The target surface covered by this minibinder is a patchwork of loops, short helices and strands, with hydrophobic side chains lying among charged and polar ones. It belongs to a DUF4178 domain-containing protein from unclassified Planctomycetota, and the sequence may represent just one domain.

Target: MWWQWGLYGFGGLLFVLIVAGWRPVRSVLREIRTERARELFHLQRERLELKFYELARKSGKPRGLRWIDADWEDSVKYVRERRSGDMVALVGITVRFEAVPGEGMEDNPNVSNPRDATAVFNYHRGRWITEGRALFNMSPDTAIDRYHDDYEPVPAPEPNR

Starting binder: SMSDAEYRRLLNEVTRLLQQMARDGASDADIFQAAEDFIAENGVSEEDGLIFRIVAEAVVSAR

The predicted pose of the binder on its target:
Amino acid sequence: MWWQWGLYGFGGLLFVLIVAGWRPVRSVLREIRTERARELFHLQRERLELKFYELARKSGKPRGLRWIDADWEDSVKYVRERRSGDMVALVGITVRFEAVPGEGMEDNPNVSNPRDATAVFNYHRGRWITEGRALFNMSPDTAIDRYHDDYEPVPAPEPNR
Amino acid sequence: SMSDAEYRRLLNEVTRLLQQMARDGASDADIFQAAEDFIAENGVSEEDGLIFRIVAEAVVSAR
Repeated sequence: MWWQWGLYGFGGLLFVLIVAGWRPVRSVLREIRTERARELFHLQRERLELKFYELARKSGKPRGLRWIDADWEDSVKYVRERRSGDMVALVGITVRFEAVPGEGMEDNPNVSNPRDATAVFNYHRGRWITEGRALFNMSPDTAIDRYHDDYEPVPAPEPNR
Repeated sequence: SMSDAEYRRLLNEVTRLLQQMARDGASDADIFQAAEDFIAENGVSEEDGLIFRIVAEAVVSAR
């Protein structure tokens, strides 16, 4: 009779310990996946840059301009998108444009000025992808500050860790 | 996404606005701020907003 209370107390304790142990295990697994994603981005960086540029040029955006060059910064800022939990890589670029004839920009001398932007890459289903999305007139740090409601910063260790 | 007709309308409107401000003697800062306000008021995307900023730069540099 009184041993039944001991069994309920033991079962309750085991449940609490399992639930408590789940959180550290999930944290470690998440950290491992984060590090794997960083390594993969580094390994695939050049392919991703070329894909980004191809898609950005094909997008027709910004309207009335043609992409003629992009210079890539070496550093990467990683964030986690709060809604999906997916990692995002942000890379600074400097873009150069020329005016598309007949679109209203051909007489603007400032079209040729280099433009700072942030290229966006997403880690989805175990692979890095890009849609050629550029965040113009901001560095990766500025983008993180501006979209802090959407992005949670991920501390960036050395690229070869 | 914004239609091409709406985009051209907004581009023409902002160009006229900023050129008029320049003729009225507005400061460079006021011209740039007007471009940013125009982008925000019209819900202009980041990509299209770059064009409006480049128009503001041309208006400022022309004087």

The binder lays its third helix across this surface, while its N-terminal loop and first helix meet target R63. Every structure and effect described here is a model's prediction, with no experiment behind it. Each variant is made from, and compared with, the best design so far.

Q: What happens with S3→K in the binder's N-terminal loop and S61→T in helix 3?

A: Predicted affinity is about the same, so the starting design stays. Binder S3 made a backbone hydrogen bond to target R63, and binder S61 a hydrogen bond to target N110. Their replacements only graze those residues, suggesting that neither bond is essential.

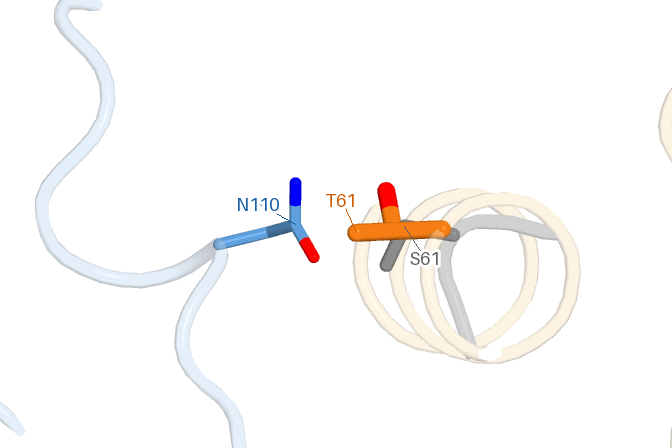
Binder S61→T beside target N110, with the old side chain gray, the new one orange and the target's residues blue. Only one of the repeated predictions is pictured each time, with dashes for its possible hydrogen bonds; only those that persist from model to model count as bonds in the text.

Q: What does Y7→F do in helix 1?

A: It leaves predicted binding essentially unchanged and is not kept. Either ring rests against target R63, so the hydroxyl seems dispensable. Elsewhere, binder E46 loses its hydrogen bond to target Y147.

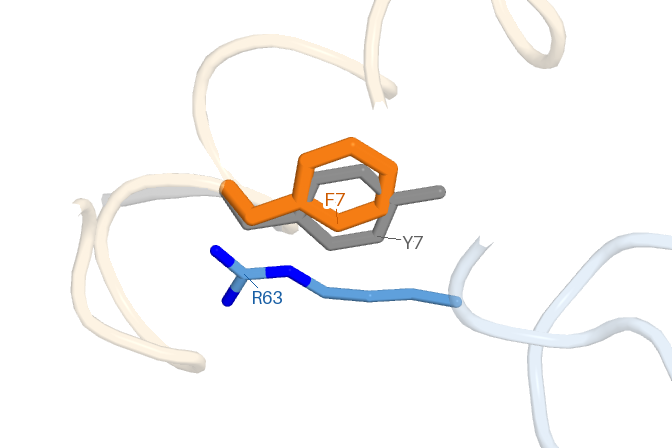
Binder Y7→F beside target R63.

Q: How do I54→R and E57→T fare together in helix 3?

A: The variant is predicted to bind far more weakly, with no reliable placement on the target. Binder I54 nestled against target M105, N110, V111 and R115, while binder E57 formed a salt bridge with that arginine. Adding a positive charge near it and removing a negative one is plausibly unfavorable, though the two effects cannot be separated.

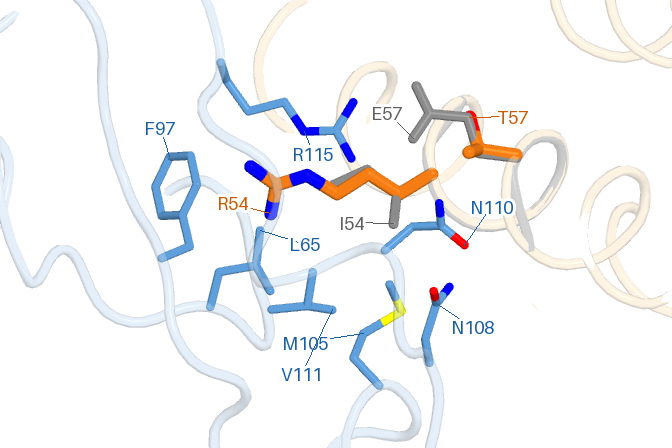
Binder I54→R and E57→T, laid onto the earlier design's pose, near target M105, N110, V111 and R115.

Q: What about I54→F alone?

A: Predicted affinity holds about level, and isoleucine stays. The ring preserves the old contacts and also reaches target L65, so there appears to be room for a larger hydrophobic group. Binder R53 now touches target N137, but binder A58 loses its backbone hydrogen bond to target N110.

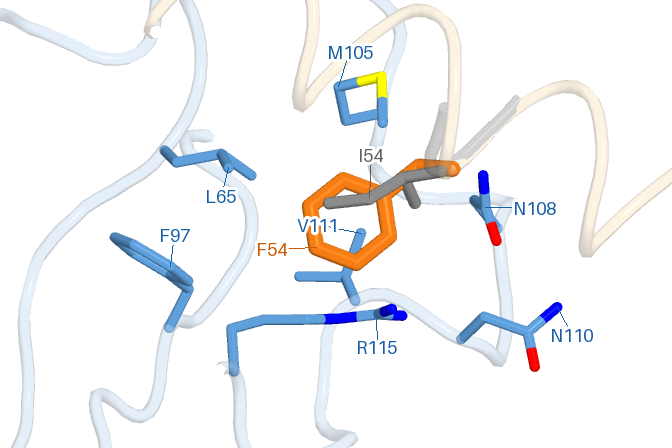
Binder I54→F among target L65, M105, N110, V111 and R115.

Q: What follows from L11→F in helix 1?

A: This replacement is predicted to strengthen binding, and the variant becomes the best design so far. Leucine only brushed target E103, whereas phenylalanine lies against target G104 and M105. The larger, flat side chain probably covers loop surface that leucine could not reach. Binder I51 also gains contact with target R63.

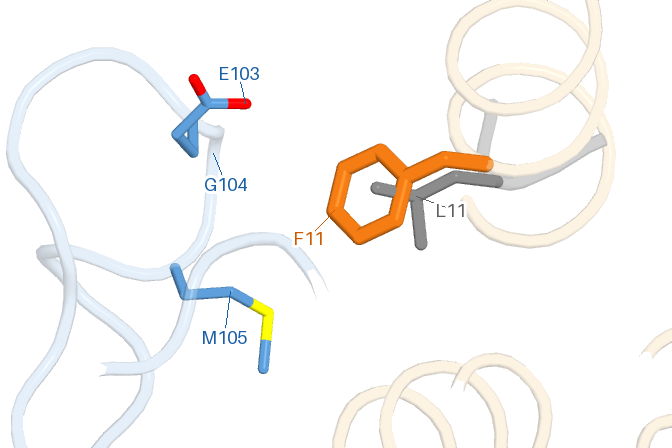
Binder L11→F beside target E103, G104 and M105.

Q: How does the binder respond to M2→R in the N-terminal loop with E57→D in helix 3?

A: Predicted affinity decreases, and both are dropped. Binder R2 retains the backbone hydrogen bond to target R63, and binder D57 the salt bridge to target R115. However, binder D48 and I51 no longer pack against target R63, and binder S61 loses its bond to target N110. The shorter acid may shift the helix, or the added arginine may disfavor the nearby target R63.

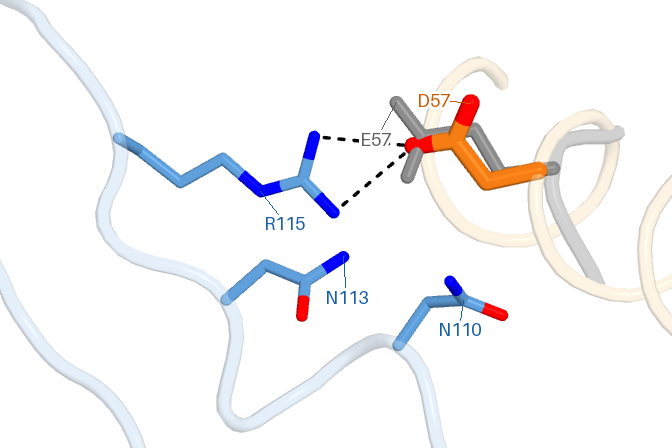
Binder E57→D near target N110, N113 and R115.

Q: What is the effect of L50→R in helix 3?

A: It is predicted to weaken binding sharply, leaving no dependable bound arrangement. Leucine sat against target F97 and F136. Arginine would bring a charge onto this aromatic patch, close to target R115, which likely explains the loss.

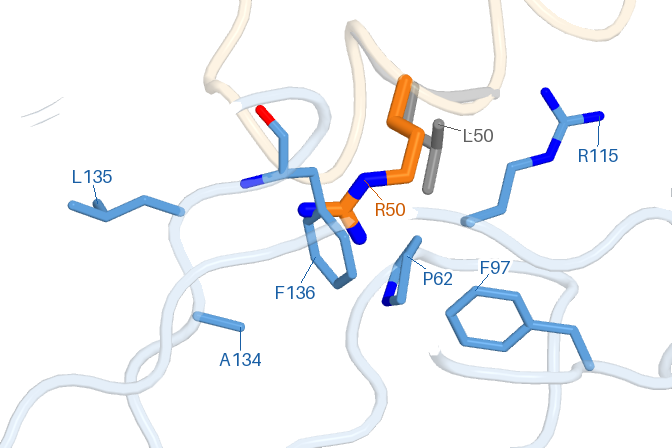
Binder L50→R, laid onto the earlier design's pose, near target F97, R115 and F136.

Q: And M2→P in the N-terminal loop?

A: The variant is predicted to bind more weakly and is set aside. The backbone hydrogen bond to target R63 gives way to a glancing contact, although binder D48 gains a bond to that residue's backbone. Proline lacks an amide hydrogen and restricts the chain, either of which could disturb this loop.

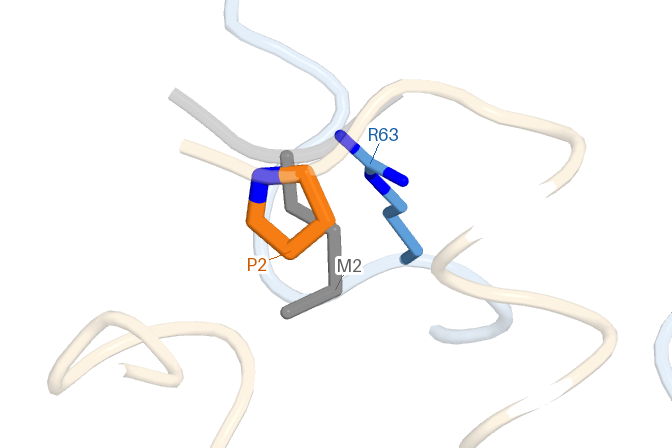
Binder M2→P beside target R63.

Q: What comes of pairing I51→P with I54→L in helix 3?

A: There is little change in predicted affinity, and neither is adopted. Proline keeps isoleucine's contacts with target P62 and M105 but loses target R63 and L65. Binder L54 picks up target L65 and gives up target R115, while binder L50 reaches both. This redistribution may compensate for a residue that usually strains helices.

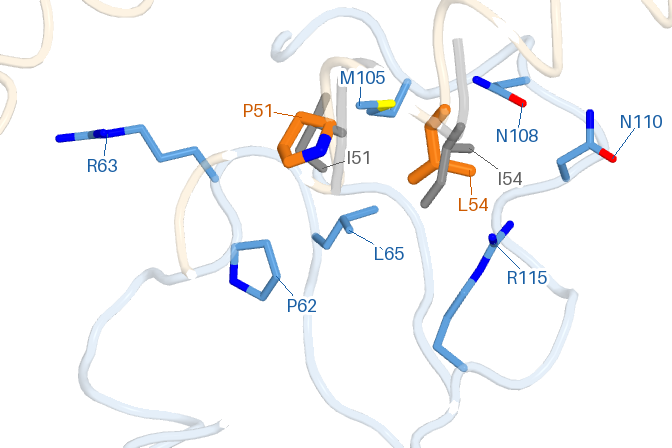
Binder I51→P and I54→L near target P62, L65, M105 and R115.

Q: How do D4→E in helix 1 and E46→A in helix 3 perform?

A: Together they are predicted to weaken binding, so neither stays. Binder E4 still forms the salt bridge with target R63, but its longer side chain approaches the like charge of target E103. Alanine removes the faint contacts of binder E46 with target M138, R146 and Y147. Either change could contribute.

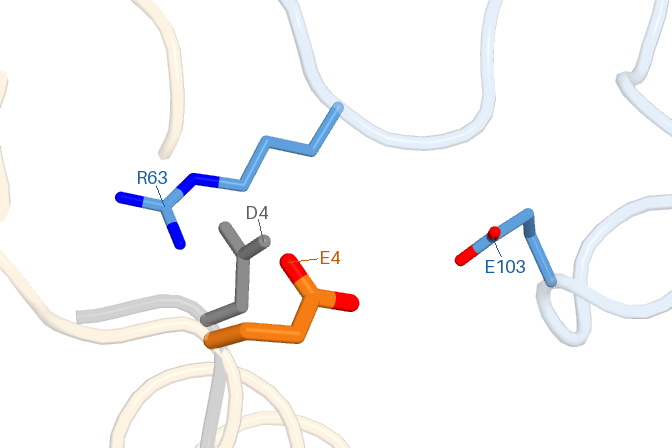
Binder D4→E near target R63 and E103.

Q: What does D4→Q do by itself?

A: Predicted affinity decreases greatly. Neutral glutamine cannot form aspartate's salt bridge and only skims target R63 and E103. Binder Y7 gains a hydrogen bond to the backbone of target R63, but this apparently cannot replace the charge pair.

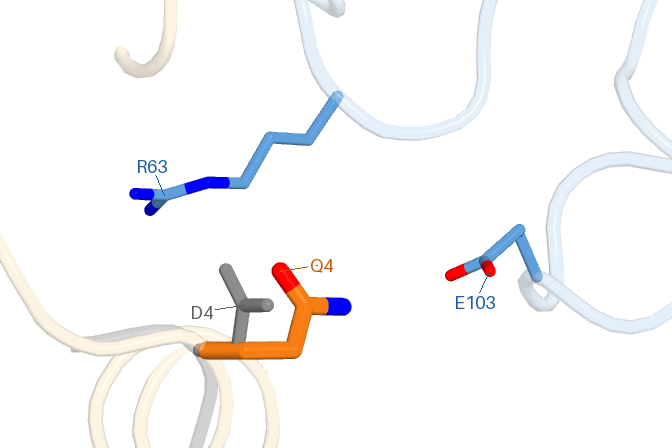
Binder D4→Q near target R63 and E103.

Q: What happens when V55→I accompanies E57→M in helix 3?

A: The pair is predicted to weaken binding severely, and the binder finds no convincing position. Binder V55 had only lightly touched target M105 and N108. Methionine cannot reproduce the salt bridge from binder E57 to target R115, a likely cause, although the bulkier isoleucine may share the blame.

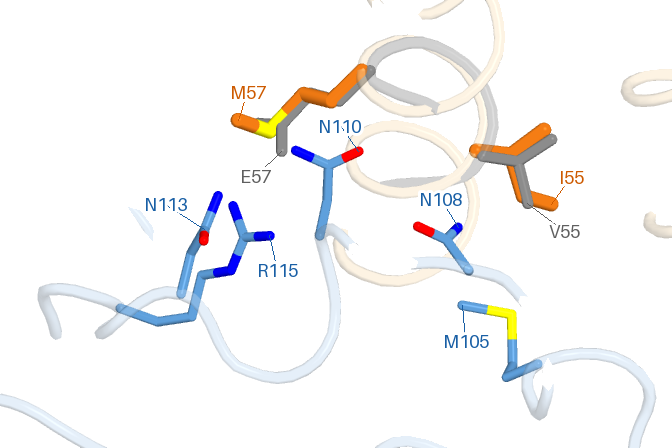
Binder V55→I and E57→M, laid onto the earlier design's pose, near target M105, N108, N110 and R115.

Q: Where does L50→M lead?

A: The variant is predicted to bind about as tightly, and leucine stays. Methionine still covers target F97 and F136 and adds target P62, while binder I51 loses contact with target R63. Set beside the arginine result, this suggests that hydrophobic character matters more here than exact shape.

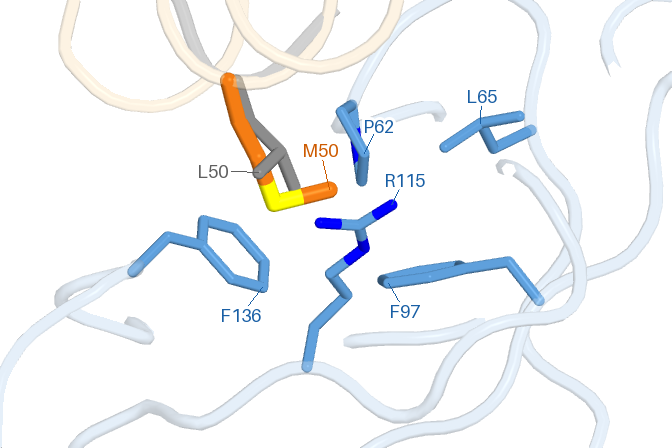
Binder L50→M beside target P62, F97 and F136.

Q: How about F11→Y in helix 1 with E47→D in helix 3?

A: Predicted affinity barely moves, and the variant is not kept. Tyrosine stays against target M105 and now hydrogen bonds to the backbone of target G104. Aspartate keeps glutamate's contact with target K61 but falls short of target F136. The gains and losses may offset each other.

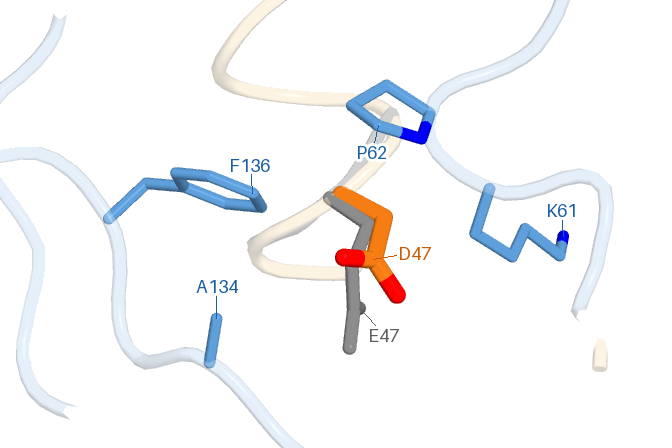
Binder E47→D near target K61 and F136.

Q: What if E47→D is combined with A58→G in helix 3?

A: Predicted affinity increases, making this the best design so far. Binder D47 again retains target K61 and loses target F136. Glycine gives up alanine's contact with target N108 but preserves the backbone hydrogen bond to target N110, and binder V55 now packs against target M105. Removing the methyl group may let the helix settle closer, but neither replacement was tried alone.

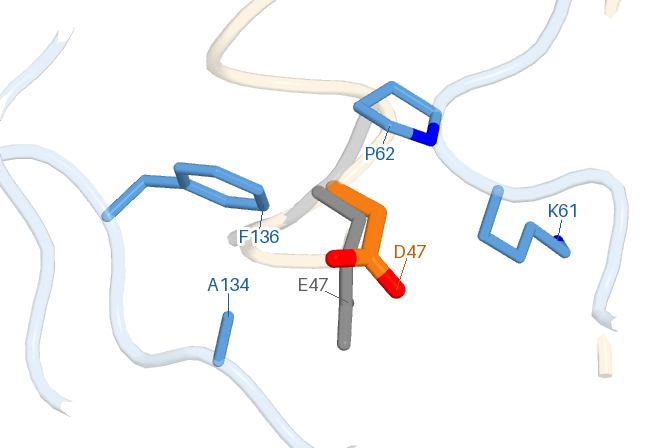
Binder E47→D near target K61, P62 and F136.

Q: What do D47→R and L50→K do in helix 3?

A: This variant is predicted to bind much more weakly, and its position on the target is uncertain. Binder D47 lay against target K61, where arginine could be repelled. Lysine puts a charge where leucine covered target F97 and F136, echoing L50→R. Both may be unfavorable.

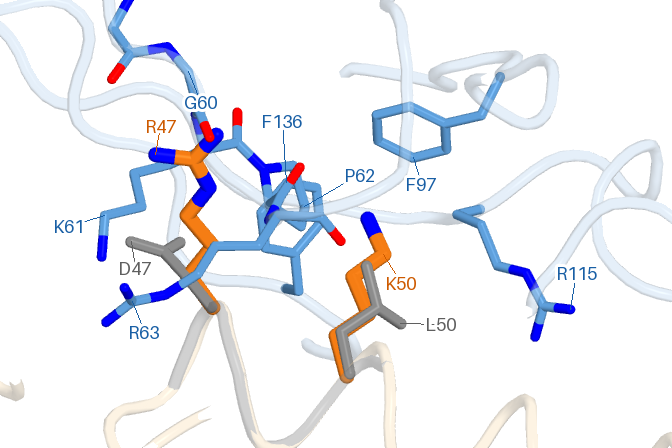
Binder D47→R and L50→K, laid onto the earlier design's pose, near target K61, F97, R115 and F136.

The best design overall carries L11→F, E47→D and A58→G. It is predicted to bind far more tightly than the starting binder, with a confidently modelled interface.

Final binder: SMSDAEYRRLFNEVTRLLQQMARDGASDADIFQAAEDFIAENGVSEDDGLIFRIVAEGVVSAR

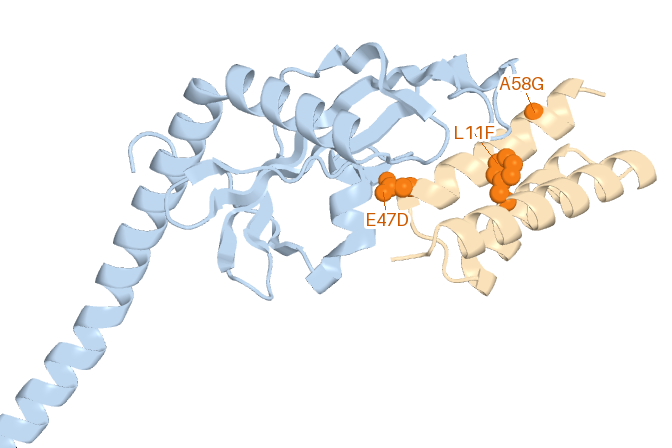
The final complex, with the target pale blue, the binder pale orange and the side chains that differ from the start as orange spheres.

For this target, the predictions favor a hydrophobic center bordered by acids. Binder position 50 suits leucine or methionine against target F97 and F136. Positions 51 and 54 cover target M105 and its neighbors, with some freedom in nonpolar shape, and an aromatic ring at position 11 extends that cover to target G104.

Around this center, the clearest preference is for aspartate at binder position 4, paired with target R63. Glutamate at position 57, facing target R115, and aspartate at 47 with glycine at 58 also look favorable, though that evidence comes from paired replacements. The predictions argue against a neutral residue at binder position 4, proline at 2 and positive charge at 50, and, less certainly, against positive charge at 47 or 54 and losing the acid at 57.